# Fitting a nanobody to an HPt domain

The target, a fungal HPt domain-containing protein, posed a problem of mixed chemistry. Its largely helical site set aromatic and aliphatic side chains beside serines, amides and acids. A binder had to cover the greasy patches without stranding the neighboring polar groups, which give up water when an interface closes over them.

All the structures and binding outcomes described here came from computation, not measurement.

Target sequence: MTTFDQLLDMDDEDDHGFSFSIVSNYFEQAEATFKEMDTALNKGDLSELSRLGHFLKGSSAAIGLSKVKKTCERIQNIGNRQDGEERLTEAEALKRIESLLEQVKEEYAEAEAHLKSIYEEAR

Starting nanobody: EVQLVESGGGLVQPGGSLRLSCAASGFTEHLVLMSWVRQAPGKGLEWVSYISVISGSTNYADSVKGRFTISRDNSKNTLYLQMNSLRAEDTASYYCARVYLDGTITFVWGQGTLVTVSS

Predicted structure:
């Protein structure tokens, strides 16, 4: 909410297009990142999955999407074969990330719909 | 750290053209948007145009559509604004801005370049 209020403060009174452009670019970035995660998962590339999780975690935090951020953080850590205090085999890490990737896509879809509805009402 | 340096401003007659450049140094990780923002004398900031880093999609304020064109040259880390059919109301300081999303929303601004449109 505070982050979103900062975005709205940047708009002209007549045009909220700039703040929506930032959110729209997050959507593009997130969707591109999900495709990259799919590719990395198919290749079994845990290092790349960790990098992508870290990347999307930062972007999602900036927009205030706490569920997406938290799931991305788990993907990042599990890509380093850690889940809390647990050390994972490569196979265990990949299996968990497969499930988390499904989860984060659902969390993202819900957040995307919510953010778009806010901008439709604010117009 | 990222630094932005605008150039290309000056005095031009109505109907004239100018091309603004914004040379950037520094990293591009988490960069999502590059934009031009202007501030007319005694007025607030008005965003003019922006370009999406990932898709290359462009957008313009209604006041400049059809007259201004935003573009970039990634090999030179440079953003451009081609301004045609300039009007007196385009007189402003023009700022290049970058938006990063990494934990928070971070804006990086240049020092600005003055455009004056006058007879």
């Amino acid at each position: 909410m505070t982050t979103f209020d900062q975005l709205l403060d940047m708009d002209d009174e007549d045009d909220h297009g700039f703040s929506f452009s930032i959110v729209s670019n997050y959507f593009e970035q997130a969707e591109a990142t999900f495709k990259e995660m799919d590719t990395a998962l198919n290749k079994g590339d845990l290092s790349e999955l960790s990098r992508l999780g870290h990347f999307l975690k930062g972007s999602s935090a900036a927009i205030g999407l706490s569920k997406v951020k938290k799931t991305c953080e788990r993907i990042q850590n599990i890509g380093n074969r850690q889940d809390g205090e647990e050390r994972l085999t490569e196979a265990e890490a990949l299996k968990r990330i497969e499930s988390l990737l499904e989860q984060v896509k659902e969390e993202y879809a819900e957040a995307e719909a919510h953010l778009k509805s806010i901008y439709e009402e604010a117009r | 750290e990222v630094q932005l340096v605008e150039s290309g401003g000056g005095l031009v007659q109505p109907g004239g053209s100018l091309r603004l450049s914004c040379a950037a140094s520094g990293f591009t990780e988490h960069l999502v948007l590059m934009s031009w923002v202007r501030q007319a004398p005694g007025k607030g900031l008005e965003w003019v145009s922006y370009i999406s880093v990932i898709s290359g999609s462009t957008n313009y304020a209604d006041s400049v559509k059809g007259r201004f064109t935003i573009s970039r040259d990634n090999s030179k880390n440079t953003l451009y604004l081609q301004m045609n059919s300039l009007r007196a109301e385009d007189t402003a300081s023009y700022y290049c801005a970058r938006v990063y999303l990494d934990g928070t929303i971070t804006f990086v601004w240049g020092q600005g370049t003055l455009v004056t449109v006058s007879s």

Residues are numbered sequentially along each chain, not by an antibody scheme. Each trial was made on, and compared with, the working design, meaning the best one up to that point.

## 1. S52N

In the binder's CDR2 loop, Ser52 hydrogen-bonded to the target's Asn25 and Glu28. What was modeled here was S52N, and it appeared to impair binding.

Asn52 bonded to and packed against Asn25 but lost Glu28. The binder's Ser55 also lost its bond to Glu28, and its Leu101 left the target's Tyr26. The larger amide probably crowded this spot and disturbed its neighbors.

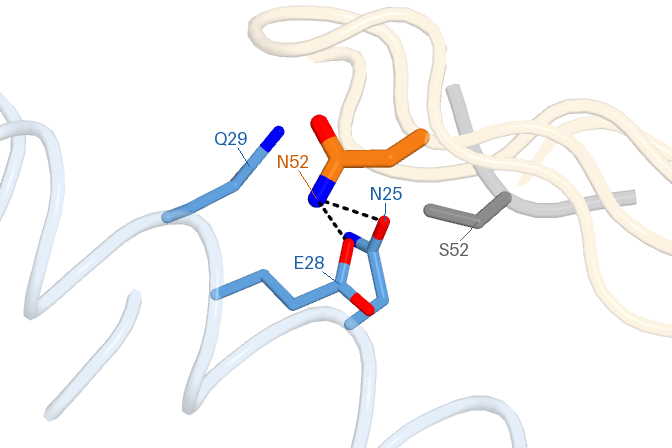
S52N beside the target's Asn25, Glu28 and Gln29, with the old side chain gray, the new one orange and target residues blue. In every panel, a dashed line is a polar contact in that particular model; the discussion ignores those that don't recur across predictions.

## 2. S52R

S52R replaced the same serine, partner to the target's Asn25 and Glu28, with a long, positively charged side chain. The predicted binding outlook was strongly negative.

No reliable bound arrangement emerged. Arginine can form a salt bridge with glutamate, but a favorable charge helps only if the side chain fits, and this one presumably did not.

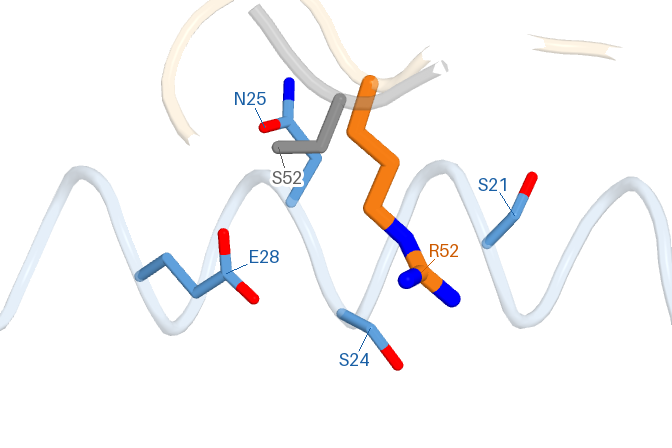
S52R with the target's Ser21, Ser24, Asn25 and Glu28.

## 3. S52L

S52L exchanged the hydroxyl that bonded to the target's Asn25 and Glu28 for a branched hydrocarbon. Once it was introduced, the nanobody was predicted to become a much weaker binder.

The complex could not be modeled with confidence. Leucine carries no charge, which suggested that bulk was the liability it shared with arginine.

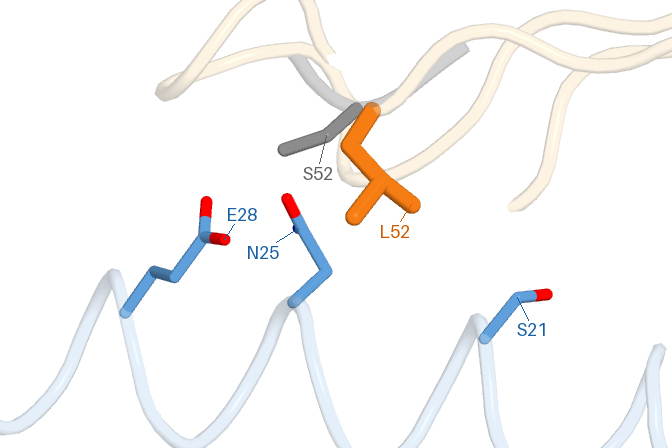
S52L with the target's Ser21, Asn25 and Glu28.

## 4. S52F

S52F put an aromatic ring where the binder's serine met the target's Asn25 and Glu28. The computed outcome was a greatly destabilized complex.

Again the binder had no dependable placement. A rigid ring likely needed far more room than the target's helix left at this position.

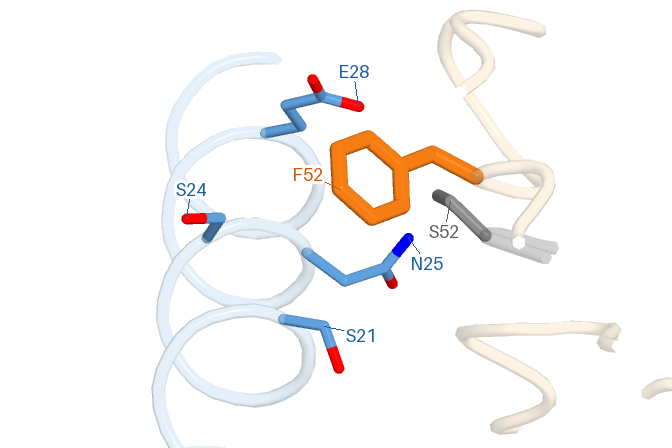
S52F with the target's Ser21, Ser24, Asn25 and Glu28.

## 5. H30L and S55A

The binder's His30, in CDR1, rested against the target's Phe55, while its Ser55, in CDR2, hydrogen-bonded to the target's Glu28. In this model, H30L and S55A together appeared to leave the nanobody worse at binding.

Leu30 kept the contact with Phe55, but Ala55 only grazed Glu28. The binder's Ser52 lost its bond to the target's Asn25, although its Ile105 reached the target's Met10. Removing a hydroxyl from beside a carboxylate was a plausible cost, but neither edit was tested alone.

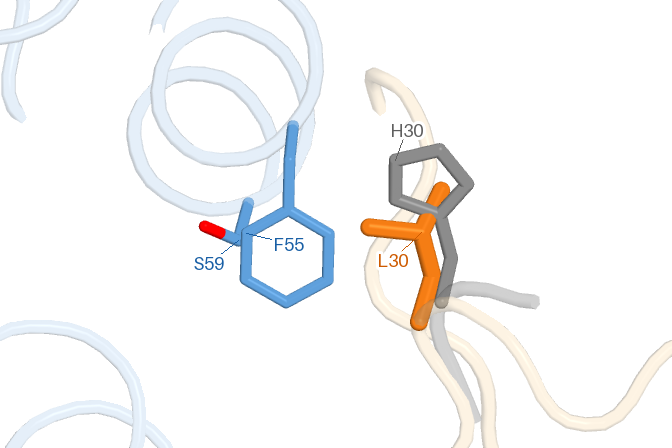
H30L with the target's Phe55 and Ser59.

## 6. I105D

In CDR3, the binder's Ile105 lay against the target's Leu7 and Ala62. With I105D, the modeled association seemed to deteriorate sharply.

No trustworthy complex was obtained. Aspartate probably removed useful hydrophobic packing while bringing a charge to side chains that could not replace its surrounding water.

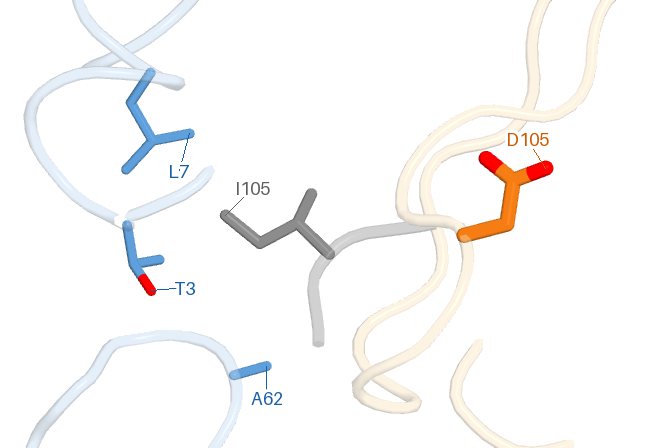
I105D, with the variant laid onto the earlier design's pose, near the target's Thr3, Leu7 and Ala62.

## 7. V32I and S52G

The binder's Val32, in CDR1, only brushed the target's Asn25 and Gln29, and its Ser52 still bonded to Asn25 and Glu28. V32I and S52G were modeled together, and they appeared to enhance binding.

Ile32 packed against the target's Asn25 and Tyr26, whereas Gly52 gave up both hydrogen bonds and scarcely met Asn25. Isoleucine's extra carbon may have filled a gap while glycine relieved crowding, though this trial could not divide the credit. Both edits entered the working design.

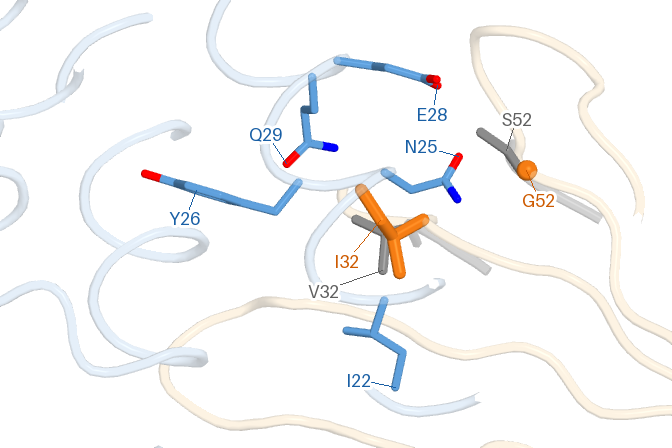
V32I and S52G with the target's Ile22, Asn25, Tyr26, Glu28 and Gln29.

## 8. Y50N

In the working design, the binder's Tyr50, in CDR2, leaned on the target's Phe18. For Y50N, the predicted binding outlook was positive.

Asn50 packed against the target's Ser21 and hydrogen-bonded to it, and the binder's Asn59 gained a bond to the same serine. A compact amide apparently suited this polar spot better than a large ring did. Y50N was carried forward.

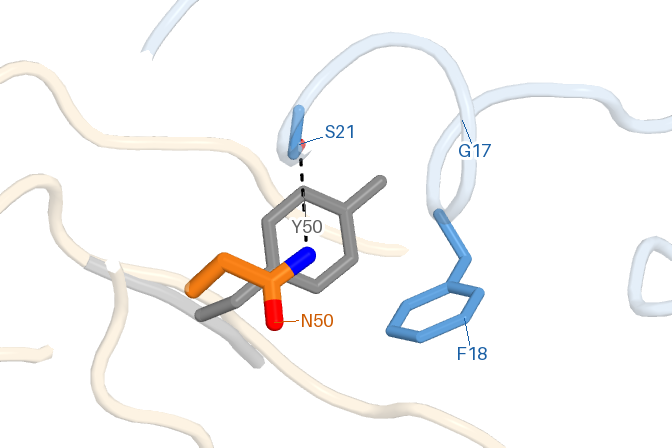
Y50N with the target's Gly17, Phe18 and Ser21.

## 9. G52S

The binder's Gly52 made only glancing contact with the target's Asn25. Once G52S restored the original serine, the nanobody was predicted to become a weaker binder.

The hydrogen bonds to the target's Asn25 and Glu28 returned, and the binder's Ile32 reached the target's Ile22, but its Asn50 stopped packing against Ser21. This reversal showed that glycine itself was favored in this background. Together with the larger substitutions, it suggested that room at position 52 mattered more than hydrogen bonds. Glycine stayed.

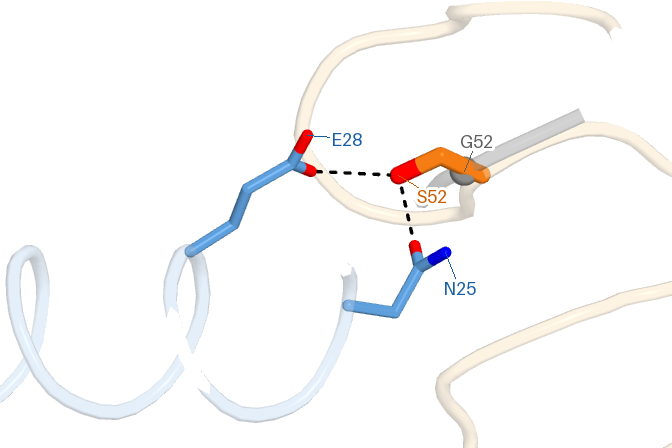
G52S with the target's Asn25 and Glu28.

## 10. L33V

The binder's Leu33, in CDR1, now sat against the target's Ser21. The computed outcome of L33V was a more stable complex.

Val33 packed on the target's Ile22 and Asn25 instead. Elsewhere, the binder's framework residue Trp47 gained a backbone hydrogen bond with the target's Asp12, its Asn59 packed against Ser21, and its Leu101 reached Ile22. The shorter side chain probably let the surfaces settle closer together. L33V joined the working design.

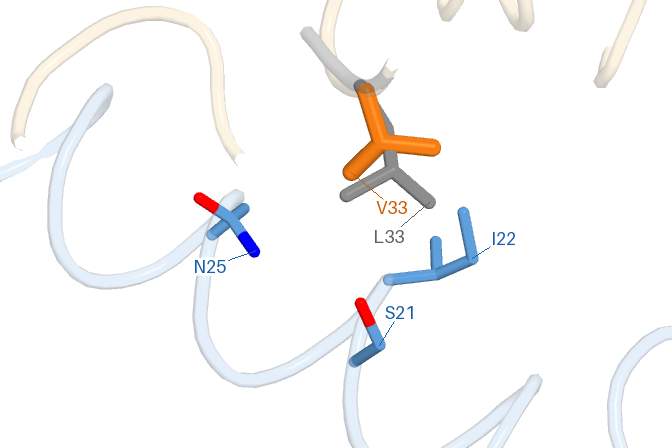
L33V with the target's Ser21, Ile22 and Asn25.

## 11. I105K

By now the binder's Ile105 covered the target's Leu7, Met10 and Ala62. In this model, I105K appeared to leave the nanobody far worse at binding.

Lys105 found no stable contact, and the binder shifted on the target. Its His30 moved from the target's Phe55 to Gly58, its Ile32 traded Gln29 for Ile22 and Tyr26, and its Trp47 lost the bond with Asp12. Since charges of both signs had fared badly, this patch most likely needed a nonpolar partner.

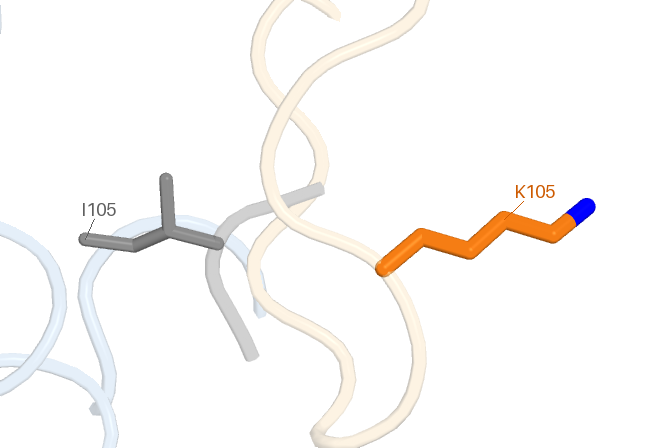
I105K, with the old binder laid onto the new pose and no target residue close enough to be drawn.

## 12. N50S

The binder's Asn50 packed against the target's Phe18 and Ser21 and hydrogen-bonded to the latter. With N50S, the modeled association seemed to deteriorate.

Ser50 kept the hydrogen bond but none of the packing. The binder's Ser57 gained a bond to the target's Glu28, yet its Trp47 and Asn59 lost theirs to Asp12 and Ser21, and its Ile105 left Met10. Asparagine seemed to offer a useful middle size, filling space that serine left empty without the bulk of tyrosine.

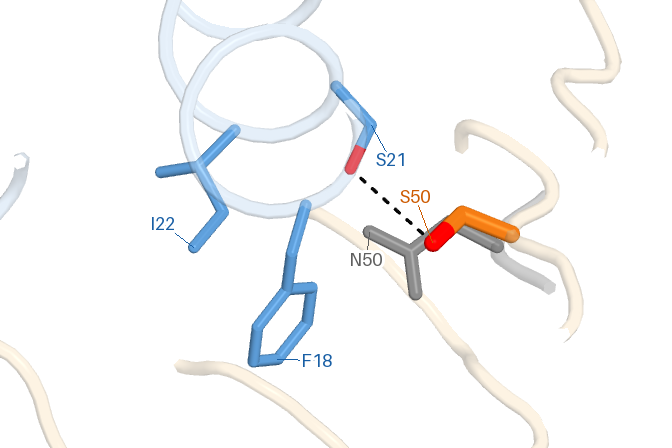
N50S with the target's Phe18, Ser21 and Ile22.

## 13. I32L

The binder's Ile32 lay against the target's Asn25 and Gln29. The edit modeled here was I32L, and it appeared to leave binding essentially unaffected.

Leu32 kept both contacts and added the target's Ile22. The binder's Asp62 gained a backbone hydrogen bond with the target's Asp15, but its Glu46 came near the like-charged Asp12, its Asn50 left Phe18, and its Leu101 left Ile22. These gains and losses may have canceled, with either isomer filling the space adequately. Isoleucine was retained.

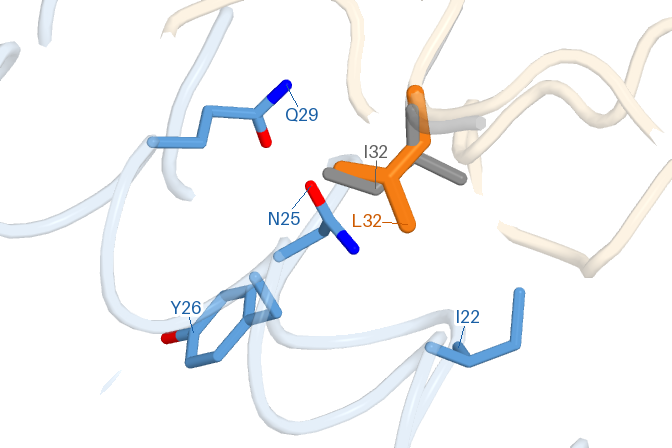
I32L with the target's Ile22, Asn25, Tyr26 and Gln29.

## 14. S35I and I54R

The binder's Ser35, in CDR1, hardly reached the target's Phe18, while its Ile54, in CDR2, packed against Glu28 and Gln29. For S35I with I54R, the predicted binding outlook was strongly negative.

Ile35 did pack on Phe18, but Arg54 lay against the target's Ala32 and formed no salt bridge with Glu28. The binder's Val33, Trp47 and Asn50 lost contacts with the target's Ile22, Asp12 and Phe18, respectively. Crowding at position 35, lost packing at position 54, or both could have been responsible. Neither edit was kept.

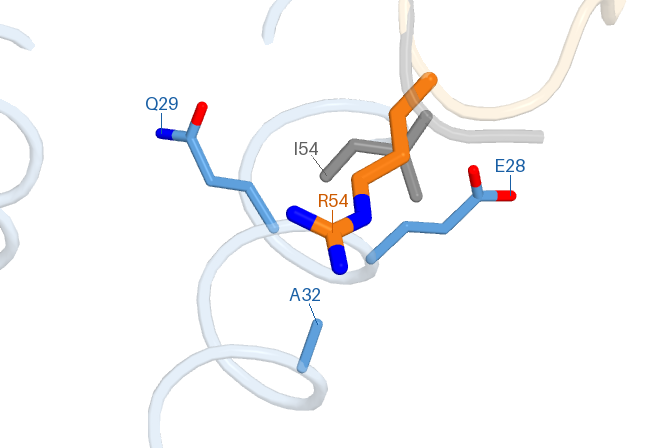
I54R with the target's Glu28, Gln29 and Ala32.

## 15. G103L

In CDR3, the binder's Gly103 formed a hydrogen bond from its backbone to that of the target's Gly58. Once G103L was introduced, the nanobody was predicted to bind neither more tightly nor more weakly.

Leu103 preserved that bond and added no packing. The interaction belonged to the main chain, which probably explains why a side chain made so little difference. Glycine remained.

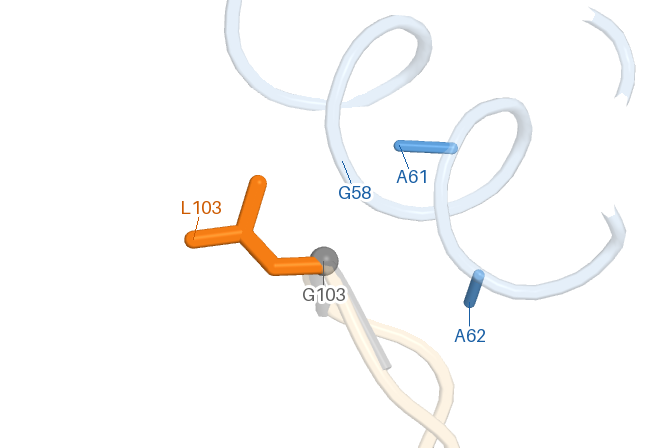
G103L with the target's Gly58, Ala61 and Ala62.

## What this target wants from a binder

The best design came from trial 10 and carried V32I, L33V, Y50N and S52G. Its interface was modeled with confidence, and it was predicted to bind far better than the starting nanobody.

Final nanobody: EVQLVESGGGLVQPGGSLRLSCAASGFTEHLIVMSWVRQAPGKGLEWVSNIGVISGSTNYADSVKGRFTISRDNSKNTLYLQMNSLRAEDTASYYCARVYLDGTITFVWGQGTLVTVSS

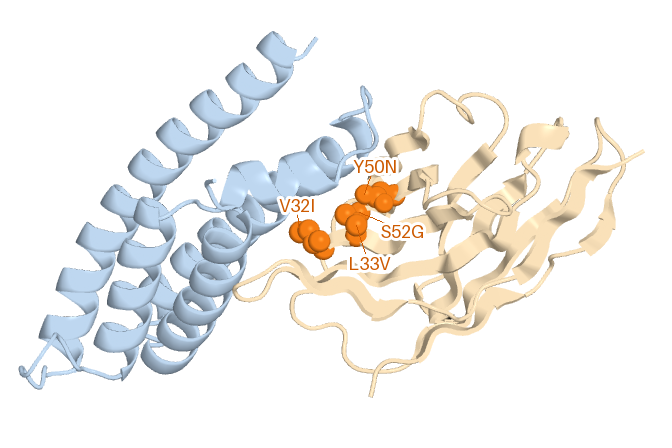
The whole final complex, with the target pale blue, the binder pale orange and side chains that differ from the start as orange spheres.

The predictions favored a hydrophobic CDR3. The binder's Ile105 covered the target's Leu7, Met10 and Ala62, and its Leu101 spanned Ile22, Tyr26, Ser59, Ala62 and Ile63. Its Val99 met the target's Ile22, while Phe107 and the framework's Trp47 both lay against Phe18. Of these positions only 105 was varied, so the others' importance was inferred from contacts. Binder position 103 supplied a backbone bond with either glycine or leucine.

Along the target's helix from Ser21 to Gln29, the predictions favored careful sizing of the binder's side chains: isoleucine or leucine at 32, valine at 33, glycine at 52, and asparagine at 50, which joined Asn59 in bonding to the target's Ser21. The binder's His30 against the target's Phe55, and its Ile54 and Ser55 beside Glu28, were changed only in paired edits, which gave no reason to replace them.

The clearest things to avoid were bulk at binder position 52 and charge at 105. More broadly, the predictions favored residues that let the whole interface fit, even at the price of individual hydrogen bonds.